# A nanobody for a folate pathway kinase, mutation by mutation

Our target is bacterial 2-amino-4-hydroxy-6-hydroxymethyldihydropteridine diphosphokinase, an enzyme of folate biosynthesis. The site lies mainly across two helices, with a strand and loops alongside, and the binder is a 124-residue nanobody.

Target sequence: MAIAYISFGSNIGDRVEYIDTALGIIRAHPFVQQMQVSSYYETEPVGNVDQPKFINGVVKISTTYSCEDLLAFLLRVECMLGREKTVHWGPRNIDLDILLYDDACISQPNLQVPHPEMHNRAFVLIPLNEIAPEVKHPISGKTIRELVENISEETTRGVVIQ

Starting nanobody: QVQLQESGGGLVQAGGSLRLSCTTSGFTFRKYLDSWFRQAPGEEREFVGAIVSGYDVMDYADSVKGRFTISRDNAKNTFYLQMNSLKTEDTAVYYCAKLAFQEVGNQLLLYEYWGQGTQVTVSS

The two are predicted to dock like this:
Amino acid sequence: MAIAYISFGSNIGDRVEYIDTALGIIRAHPFVQQMQVSSYYETEPVGNVDQPKFINGVVKISTTYSCEDLLAFLLRVECMLGREKTVHWGPRNIDLDILLYDDACISQPNLQVPHPEMHNRAFVLIPLNEIAPEVKHPISGKTIRELVENISEETTRGVVIQ
Amino acid sequence: QVQLQESGGGLVQAGGSLRLSCTTSGFTFRKYLDSWFRQAPGEEREFVGAIVSGYDVMDYADSVKGRFTISRDNAKNTFYLQMNSLKTEDTAVYYCAKLAFQEVGNQLLLYEYWGQGTQVTVSS
Repeated sequence: MAIAYISFGSNIGDRVEYIDTALGIIRAHPFVQQMQVSSYYETEPVGNVDQPKFINGVVKISTTYSCEDLLAFLLRVECMLGREKTVHWGPRNIDLDILLYDDACISQPNLQVPHPEMHNRAFVLIPLNEIAPEVKHPISGKTIRELVENISEETTRGVVIQ
Repeated sequence: QVQLQESGGGLVQAGGSLRLSCTTSGFTFRKYLDSWFRQAPGEEREFVGAIVSGYDVMDYADSVKGRFTISRDNAKNTFYLQMNSLKTEDTAVYYCAKLAFQEVGNQLLLYEYWGQGTQVTVSS
């Protein structure tokens, strides 16, 4: 049994519906035993104004999946929701990223845990801090609360609770 | 009351094919997975494949990808597992499941409905 933290995001179509469906699929799977979901946050795209606003959040799960099998499962969930038959290769309607898997440090071509960008992303850290402020990043040794304190207030202003 | 029943299991030679059916009654949820799982003796239950309601994309475990196909016939309230190029390691009890979920207020409610299982035995 492992504890994993997963970020979710959607910026196309019915964003909340895609997120709710993804979380439903994840929770319904027998290899997921418990689930705690952050609030949903609306976020602005940084730097490029041609993208729609995101809905973002973080989910904590307990699972019997290995980290590699969890990644494979999450990619399958993304595929199941992002590829309508009537829609050609369109953008993904849901993004799911593993942030943390217990205290593991994994560096493989297609799997990096802790997520290599999480410490720089307000739209990850703010919802993660909501549900897991005392969890330590296994590389830096800093708690999630400490990581949030290191992000500028200008960066965090664009992350608005829904 | 929701009921699921597998059929089509049996004994088959390696390299052969078999088609399992899962017939359902009493099921009214809008959001769900039509799913297949299997369990060999002494092993944990293993995901085989699934399709989510309203989407036409099937997902499979790596061990069966390219050999197994899930399909459904909503008019018959039935979904299927077509198993081709069977191997002795595919020997297991196969379970169908409908894994439903519904948002009620701030909570995600989970409803699991499972068949009783059907034995598939692949002989060398």

Numbering runs sequentially along each chain, without an antibody scheme. Every structure and every verdict on binding here comes from computation, with no experimental data behind it.

Let's get our bearings. The binder's CDR3 lies along the first helix, covering target residues from Asp20 to Ala28. From CDR1, Lys31 pairs with target Glu17, and Leu33 meets target Ile25. CDR2 reaches the second helix, around target Arg76 and Met80, while framework residues rest against target His29 and Pro30. In each round we mutate the binder and compare it with the baseline, the best design so far.

## Round 1: Val57→Gly

We begin in CDR2 with Val57→Gly, and predicted affinity is much higher. The valine rests on target Cys79 and Met80, whereas glycine only grazes Met80. Elsewhere, binder Lys31 gains a salt bridge with target Asp20. Why would less side chain help? Perhaps the extra room or backbone freedom lets the nanobody settle more comfortably. Gly57 joins the baseline.

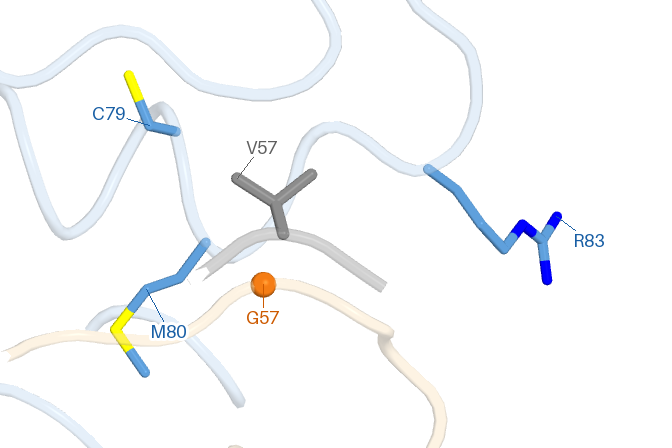
Val57→Gly near target Cys79, Met80 and Arg83, with the old side chain in gray, the new residue in orange and the target in blue. Only one of the repeated predictions is pictured each time, with dashes for its possible hydrogen bonds; some don't hold up in repeat predictions, and the text doesn't count them.

## Round 2: Val52→Ile + Asp59→Gln

With Val52→Ile + Asp59→Gln, both in CDR2, predicted affinity is far lower. In the baseline, Val52 touches target Ile25 and Met80, while Asp59 lies against target Arg76 and Met80 and forms a salt bridge with the arginine. The variant has no reliable placement. Losing the charge pair is a plausible cause, though a larger residue at 52 could also crowd the interface.

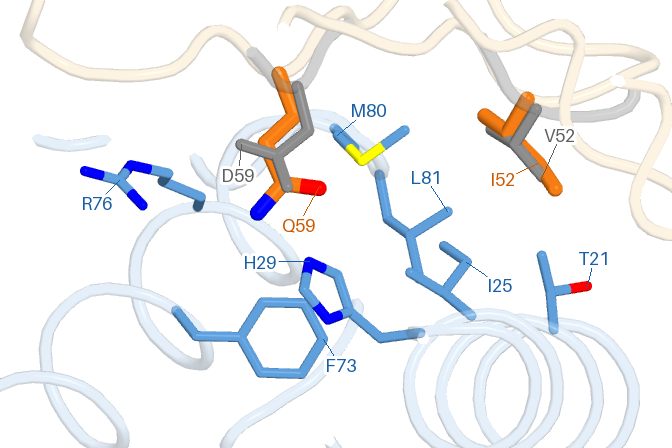
Val52→Ile + Asp59→Gln among target residues including Ile25, Arg76 and Met80.

## Round 3: Asp59→Pro + Leu108→His

Asp59→Pro + Leu108→His gives much lower predicted affinity, and the nanobody sits differently. Proline touches target Met80 and Leu81, with no bridge to Arg76. In CDR3, Leu108 lies on target Leu23 and Arg27, but histidine instead meets Val37 and Tyr40, hydrogen bonding to the tyrosine. So a new hydrogen bond can be part of a poorer arrangement overall.

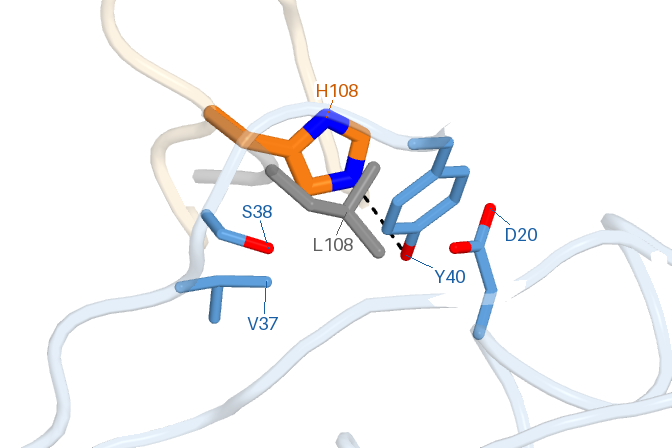
Leu108→His near target Val37 and Tyr40, with the old binder overlaid on the new pose.

## Round 4: Leu33→Val + Phe101→His

Next comes Leu33→Val + Phe101→His, for which predicted affinity is sharply lower. Both original residues face the first helix, Leu33 at target Ile25 and CDR3's Phe101 at target Thr21 and Gly24. No dependable complex emerges for the variant. Shortening one side chain and making the other more polar may weaken that nonpolar cover, but we cannot separate the two effects.

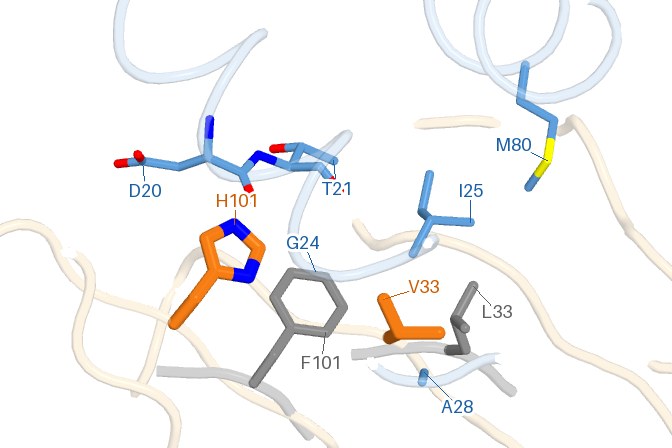
Leu33→Val + Phe101→His beside target Thr21, Gly24 and Ile25.

## Round 5: Tyr55→Arg + Leu99→Asn

For Tyr55→Arg + Leu99→Asn, predicted affinity is far lower. The baseline sets CDR2's Tyr55 against target Tyr18 and Leu81, and CDR3's Leu99 against target Ala28. The variant's position is too uncertain to read contacts from. Both mutations bring polar groups to largely nonpolar partners, so either might give up water without compensation.

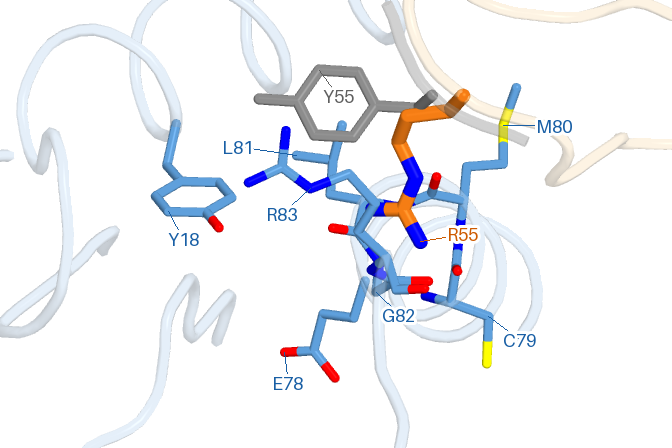
Tyr55→Arg near target Tyr18 and Leu81, with the variant overlaid on the earlier pose.

## Round 6: Asp59→Ile

Now take Asp59→Ile alone: predicted affinity is much lower. Isoleucine cannot reproduce the aspartate's salt bridge with target Arg76, and the nanobody finds no convincing fit. This time one mutation accounts for the loss. We can infer that the negative charge matters, which also fits the glutamine and proline variants.

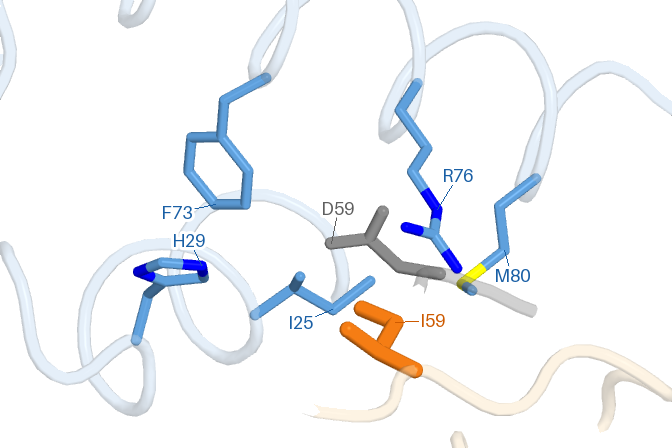
Asp59→Ile facing target Phe73, Arg76 and Met80.

## Round 7: Glu103→Ile

Glu103→Ile, in CDR3, leaves predicted affinity about the same. Glutamate sits close to another negative charge, target Asp20, and isoleucine keeps that contact without the repulsion. Binder Asn106 gains a backbone hydrogen bond with target Val37, and Leu108 picks up target Gly24 and Met35. However, binder Lys31 loses its bridge to target Asp20, and Val52 leaves target Met80. The gains and losses may cancel, and we keep Glu103.

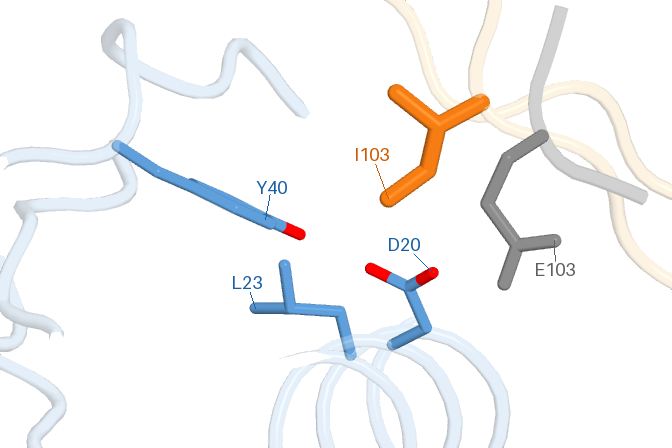
Glu103→Ile with target Asp20, Leu23 and Tyr40.

## Round 8: Phe101→Arg + Glu103→Asp

After Phe101→Arg + Glu103→Asp, predicted affinity is far lower, and the modelled complex is unreliable. Target Gly24 has no side chain, leaving a patch beside Thr21 that plausibly suits a flat ring better than a flexible, charged arginine. Aspartate, meanwhile, preserves the negative charge that sits near target Asp20 in the baseline. Either mutation could contribute.

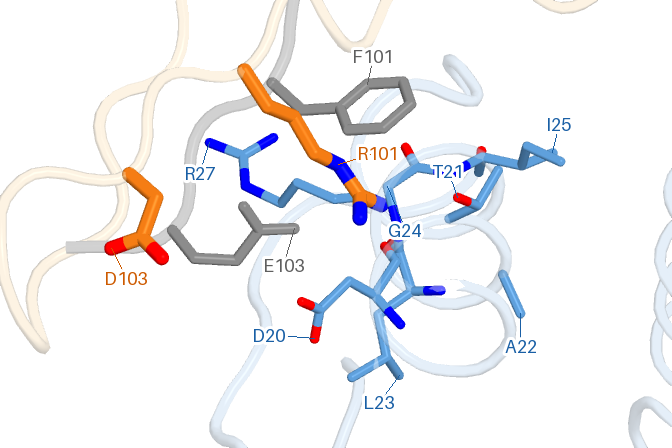
Phe101→Arg + Glu103→Asp near target Asp20, Thr21 and Gly24, with the variant overlaid on the earlier pose.

## Round 9: Met58→Leu + Leu108→Gly

Met58→Leu + Leu108→Gly comes out with much lower predicted affinity. The nanobody shifts, and CDR2's position 58 goes from skimming target Met80 to meeting Ile25, Phe73, Arg76 and Met80, with a backbone hydrogen bond to Arg76. Binder Leu33 and Phe47 also gain contacts.

Now look at the cost. Position 108 gives up target Leu23 and Arg27 and holds nothing consistently. Binder Arg30 and Lys31 lose their bridges to target Glu17 and Asp20, respectively, and Tyr55 leaves target Tyr18. These losses appear to outweigh the new packing.

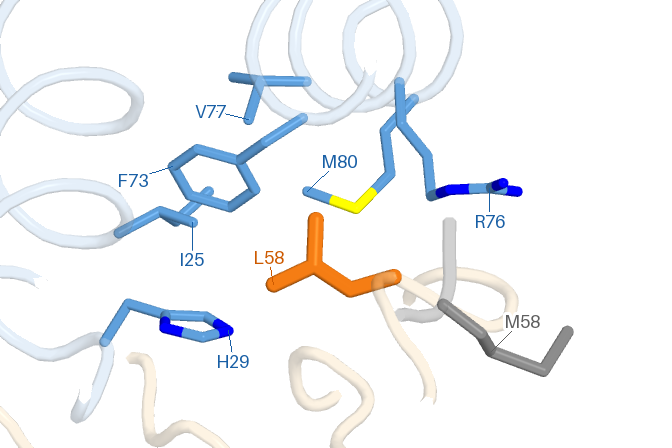
Met58→Leu near target Ile25, Phe73, Arg76 and Met80, with the old binder overlaid on the new pose.

## Round 10: Ala50→Leu + Asp59→Asn

In CDR2, Ala50→Leu + Asp59→Asn makes predicted affinity far lower. We get no trustworthy structure to inspect. Asparagine has nearly the shape of aspartate but lacks the charge to pair with target Arg76, which fits our reading of position 59. Still, Ala50 only brushes target Met80, and there may be no room for leucine.

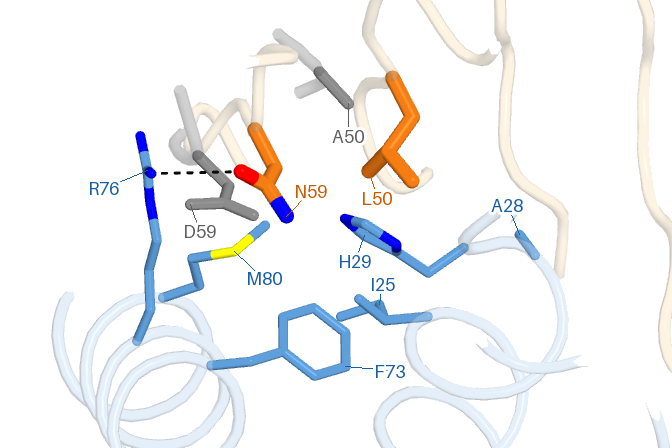
Ala50→Leu + Asp59→Asn among target residues including His29, Arg76 and Met80.

## Round 11: Leu99→Val

With Leu99→Val, predicted affinity is essentially unchanged. Both side chains rest on target Ala28, so a shorter nonpolar group seems sufficient to cover the alanine's methyl. The baseline retains leucine.

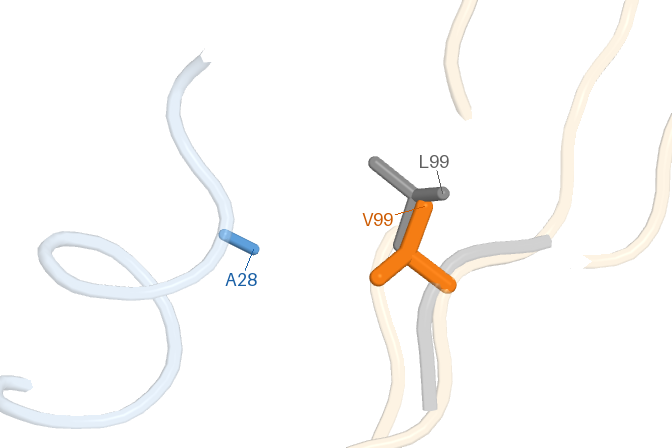
Leu99→Val beside target Ala28.

## Round 12: Met58→Thr + Leu108→Met

We turn to Met58→Thr + Leu108→Met, and predicted affinity is higher. Position 58 hardly reaches target Met80 before or after. Met108 keeps leucine's contacts with target Leu23 and Arg27, adds Asp20, Gly24 and Met35, and makes a backbone hydrogen bond to Arg27. Nearby, the backbones of binder Asn106 and target Val37 form a hydrogen bond.

A longer, unbranched side chain may follow this surface better, although neither mutation is tested alone. Both enter the baseline, alongside Gly57.

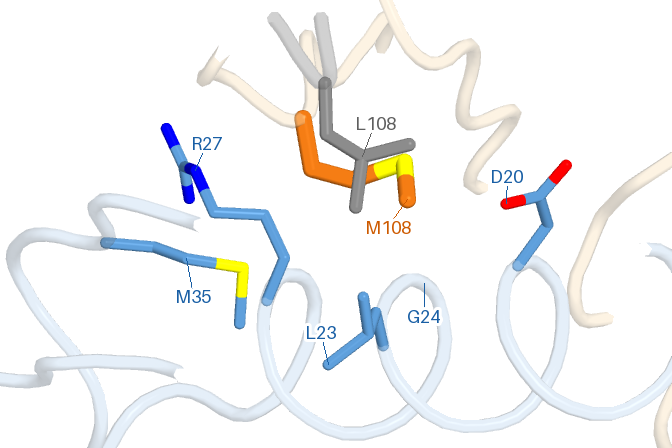
Leu108→Met with target Asp20, Leu23, Gly24, Arg27 and Met35.

## Round 13: Leu33→Ile + Thr58→Leu

Against this new baseline, Leu33→Ile + Thr58→Leu has lower predicted affinity. Position 33 still meets target Ile25, position 58 still just grazes target Met80, and binder Val52 even gains a contact with target Thr21. The contacts do not explain the drop.

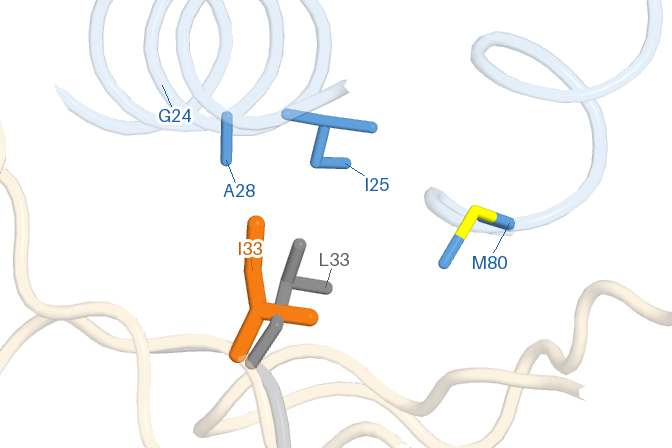
Leu33→Ile near target Gly24, Ile25, Ala28 and Met80.

## Round 14: Thr58→Ile

Thr58→Ile by itself holds predicted affinity roughly level. Both residues make only glancing contact with target Met80, so threonine's hydroxyl is probably dispensable. Thr58 stays in the baseline.

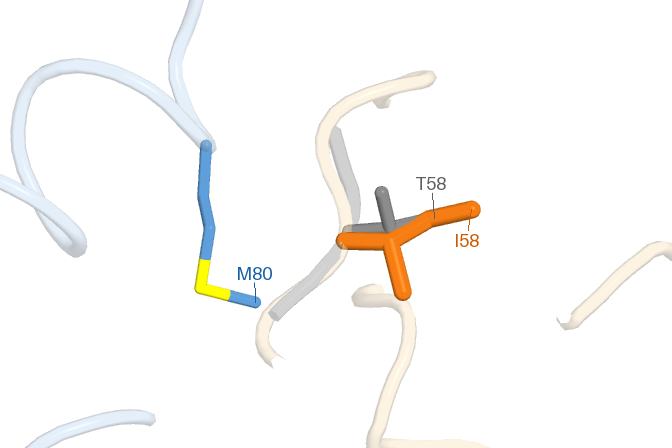
Thr58→Ile next to target Met80.

## Round 15: Asp59→Ile + Glu103→Phe

Combine Asp59→Ile + Glu103→Phe, and predicted affinity is much lower. Ile59 touches target Phe73, Arg76 and Met80, but the salt bridge is gone. Glu103, which in this baseline hydrogen bonds to target Tyr40, gives way to a ring lying on target Leu23 and Val37.

Binder Phe47 gains target Pro30, while Lys31 and Met108 lose target Asp20, and Leu33 loses target Ile25. Given round 6, position 59 is the likely culprit, though phenylalanine may add to the loss.

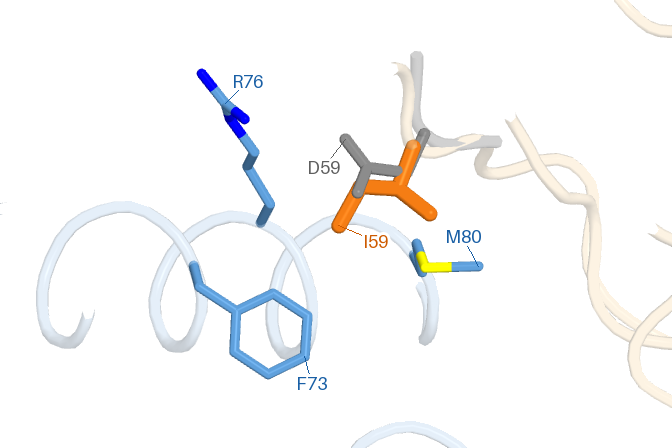
Asp59→Ile alongside target Phe73, Arg76 and Met80.

## Round 16: Phe101→Thr + Leu110→Gln

The CDR3 pair Phe101→Thr + Leu110→Gln yields far lower predicted affinity. In the baseline, Phe101 covers target Thr21 and Gly24, and Leu110 continues along the helix to Arg27 and Ala28. The variant cannot be placed with confidence. More polar side chains probably cover this stretch poorly, but we cannot say which mutation matters more.

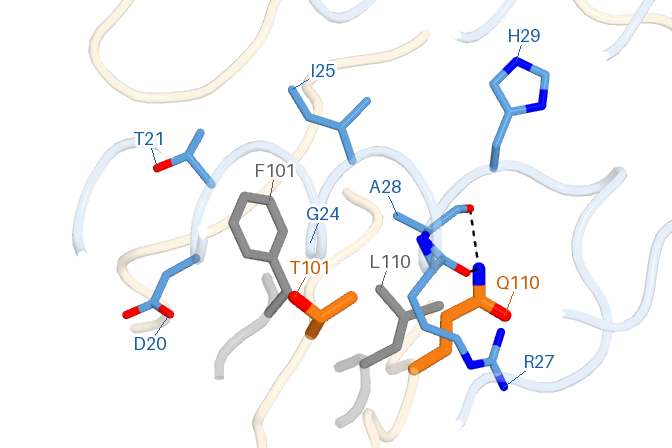
Phe101→Thr + Leu110→Gln along target Thr21, Gly24, Arg27 and Ala28.

## Round 17: Gly57→Tyr

With Gly57→Tyr, predicted affinity is much lower. Glycine scarcely touches target Met80, and with tyrosine there is no well-defined complex. Since valine also fares far worse than glycine, this position probably has little room or needs glycine's backbone flexibility. We keep Gly57.

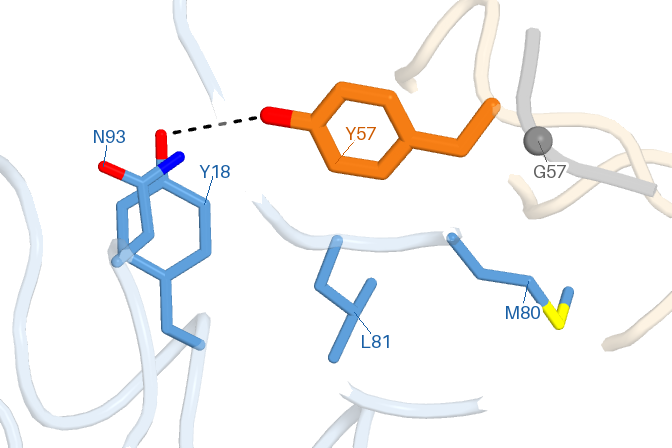
Gly57→Tyr near target Tyr18, Met80, Leu81 and Asn93.

## What this target wants from a binder

The best design is the baseline from round 12, carrying Val57→Gly + Met58→Thr + Leu108→Met. Its predicted affinity is much higher than that of the start, and its interface is modelled with confidence.

Final nanobody: QVQLQESGGGLVQAGGSLRLSCTTSGFTFRKYLDSWFRQAPGEEREFVGAIVSGYDGTDYADSVKGRFTISRDNAKNTFYLQMNSLKTEDTAVYYCAKLAFQEVGNQMLLYEYWGQGTQVTVSS

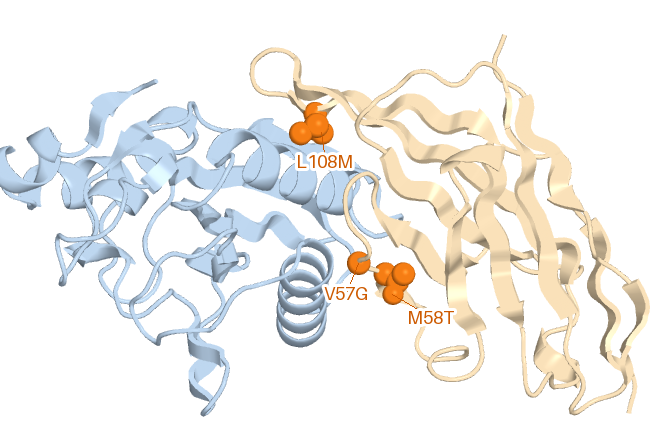
The whole final complex, with the target in pale blue, the binder in pale orange and the side chains that differ from the start as orange spheres.

So what do the predictions favor? The clearest evidence, from single mutations, is in CDR2: glycine at 57, beside target Met80, and aspartate at 59, opposite target Arg76.

Along the first helix, they favor nonpolar cover: Leu33 on target Ile25, the Phe101 ring over target Thr21 and Gly24, Leu110 on target Arg27 and Ala28, and a long, flexible Met108 reaching target Met35. Binder Val52 and Tyr55 span the two helices. Our evidence for these positions comes from paired mutations, so each preference is tentative. The modelled interface also has salt bridges from binder Arg30 and Lys31 to the target's acidic Glu17 and Asp20 patch, and a backbone hydrogen bond from Asn106 to target Val37.

There is some latitude, since isoleucine at 58 or 103, or valine at 99, leaves predicted affinity about the same. The predictions argue against bulk at 57, losing the charge at 59, and, less certainly, polar replacements in the nonpolar cover or stripping the side chain from 108. They favor keeping both helices engaged over gaining packing in one spot at the expense of salt bridges elsewhere.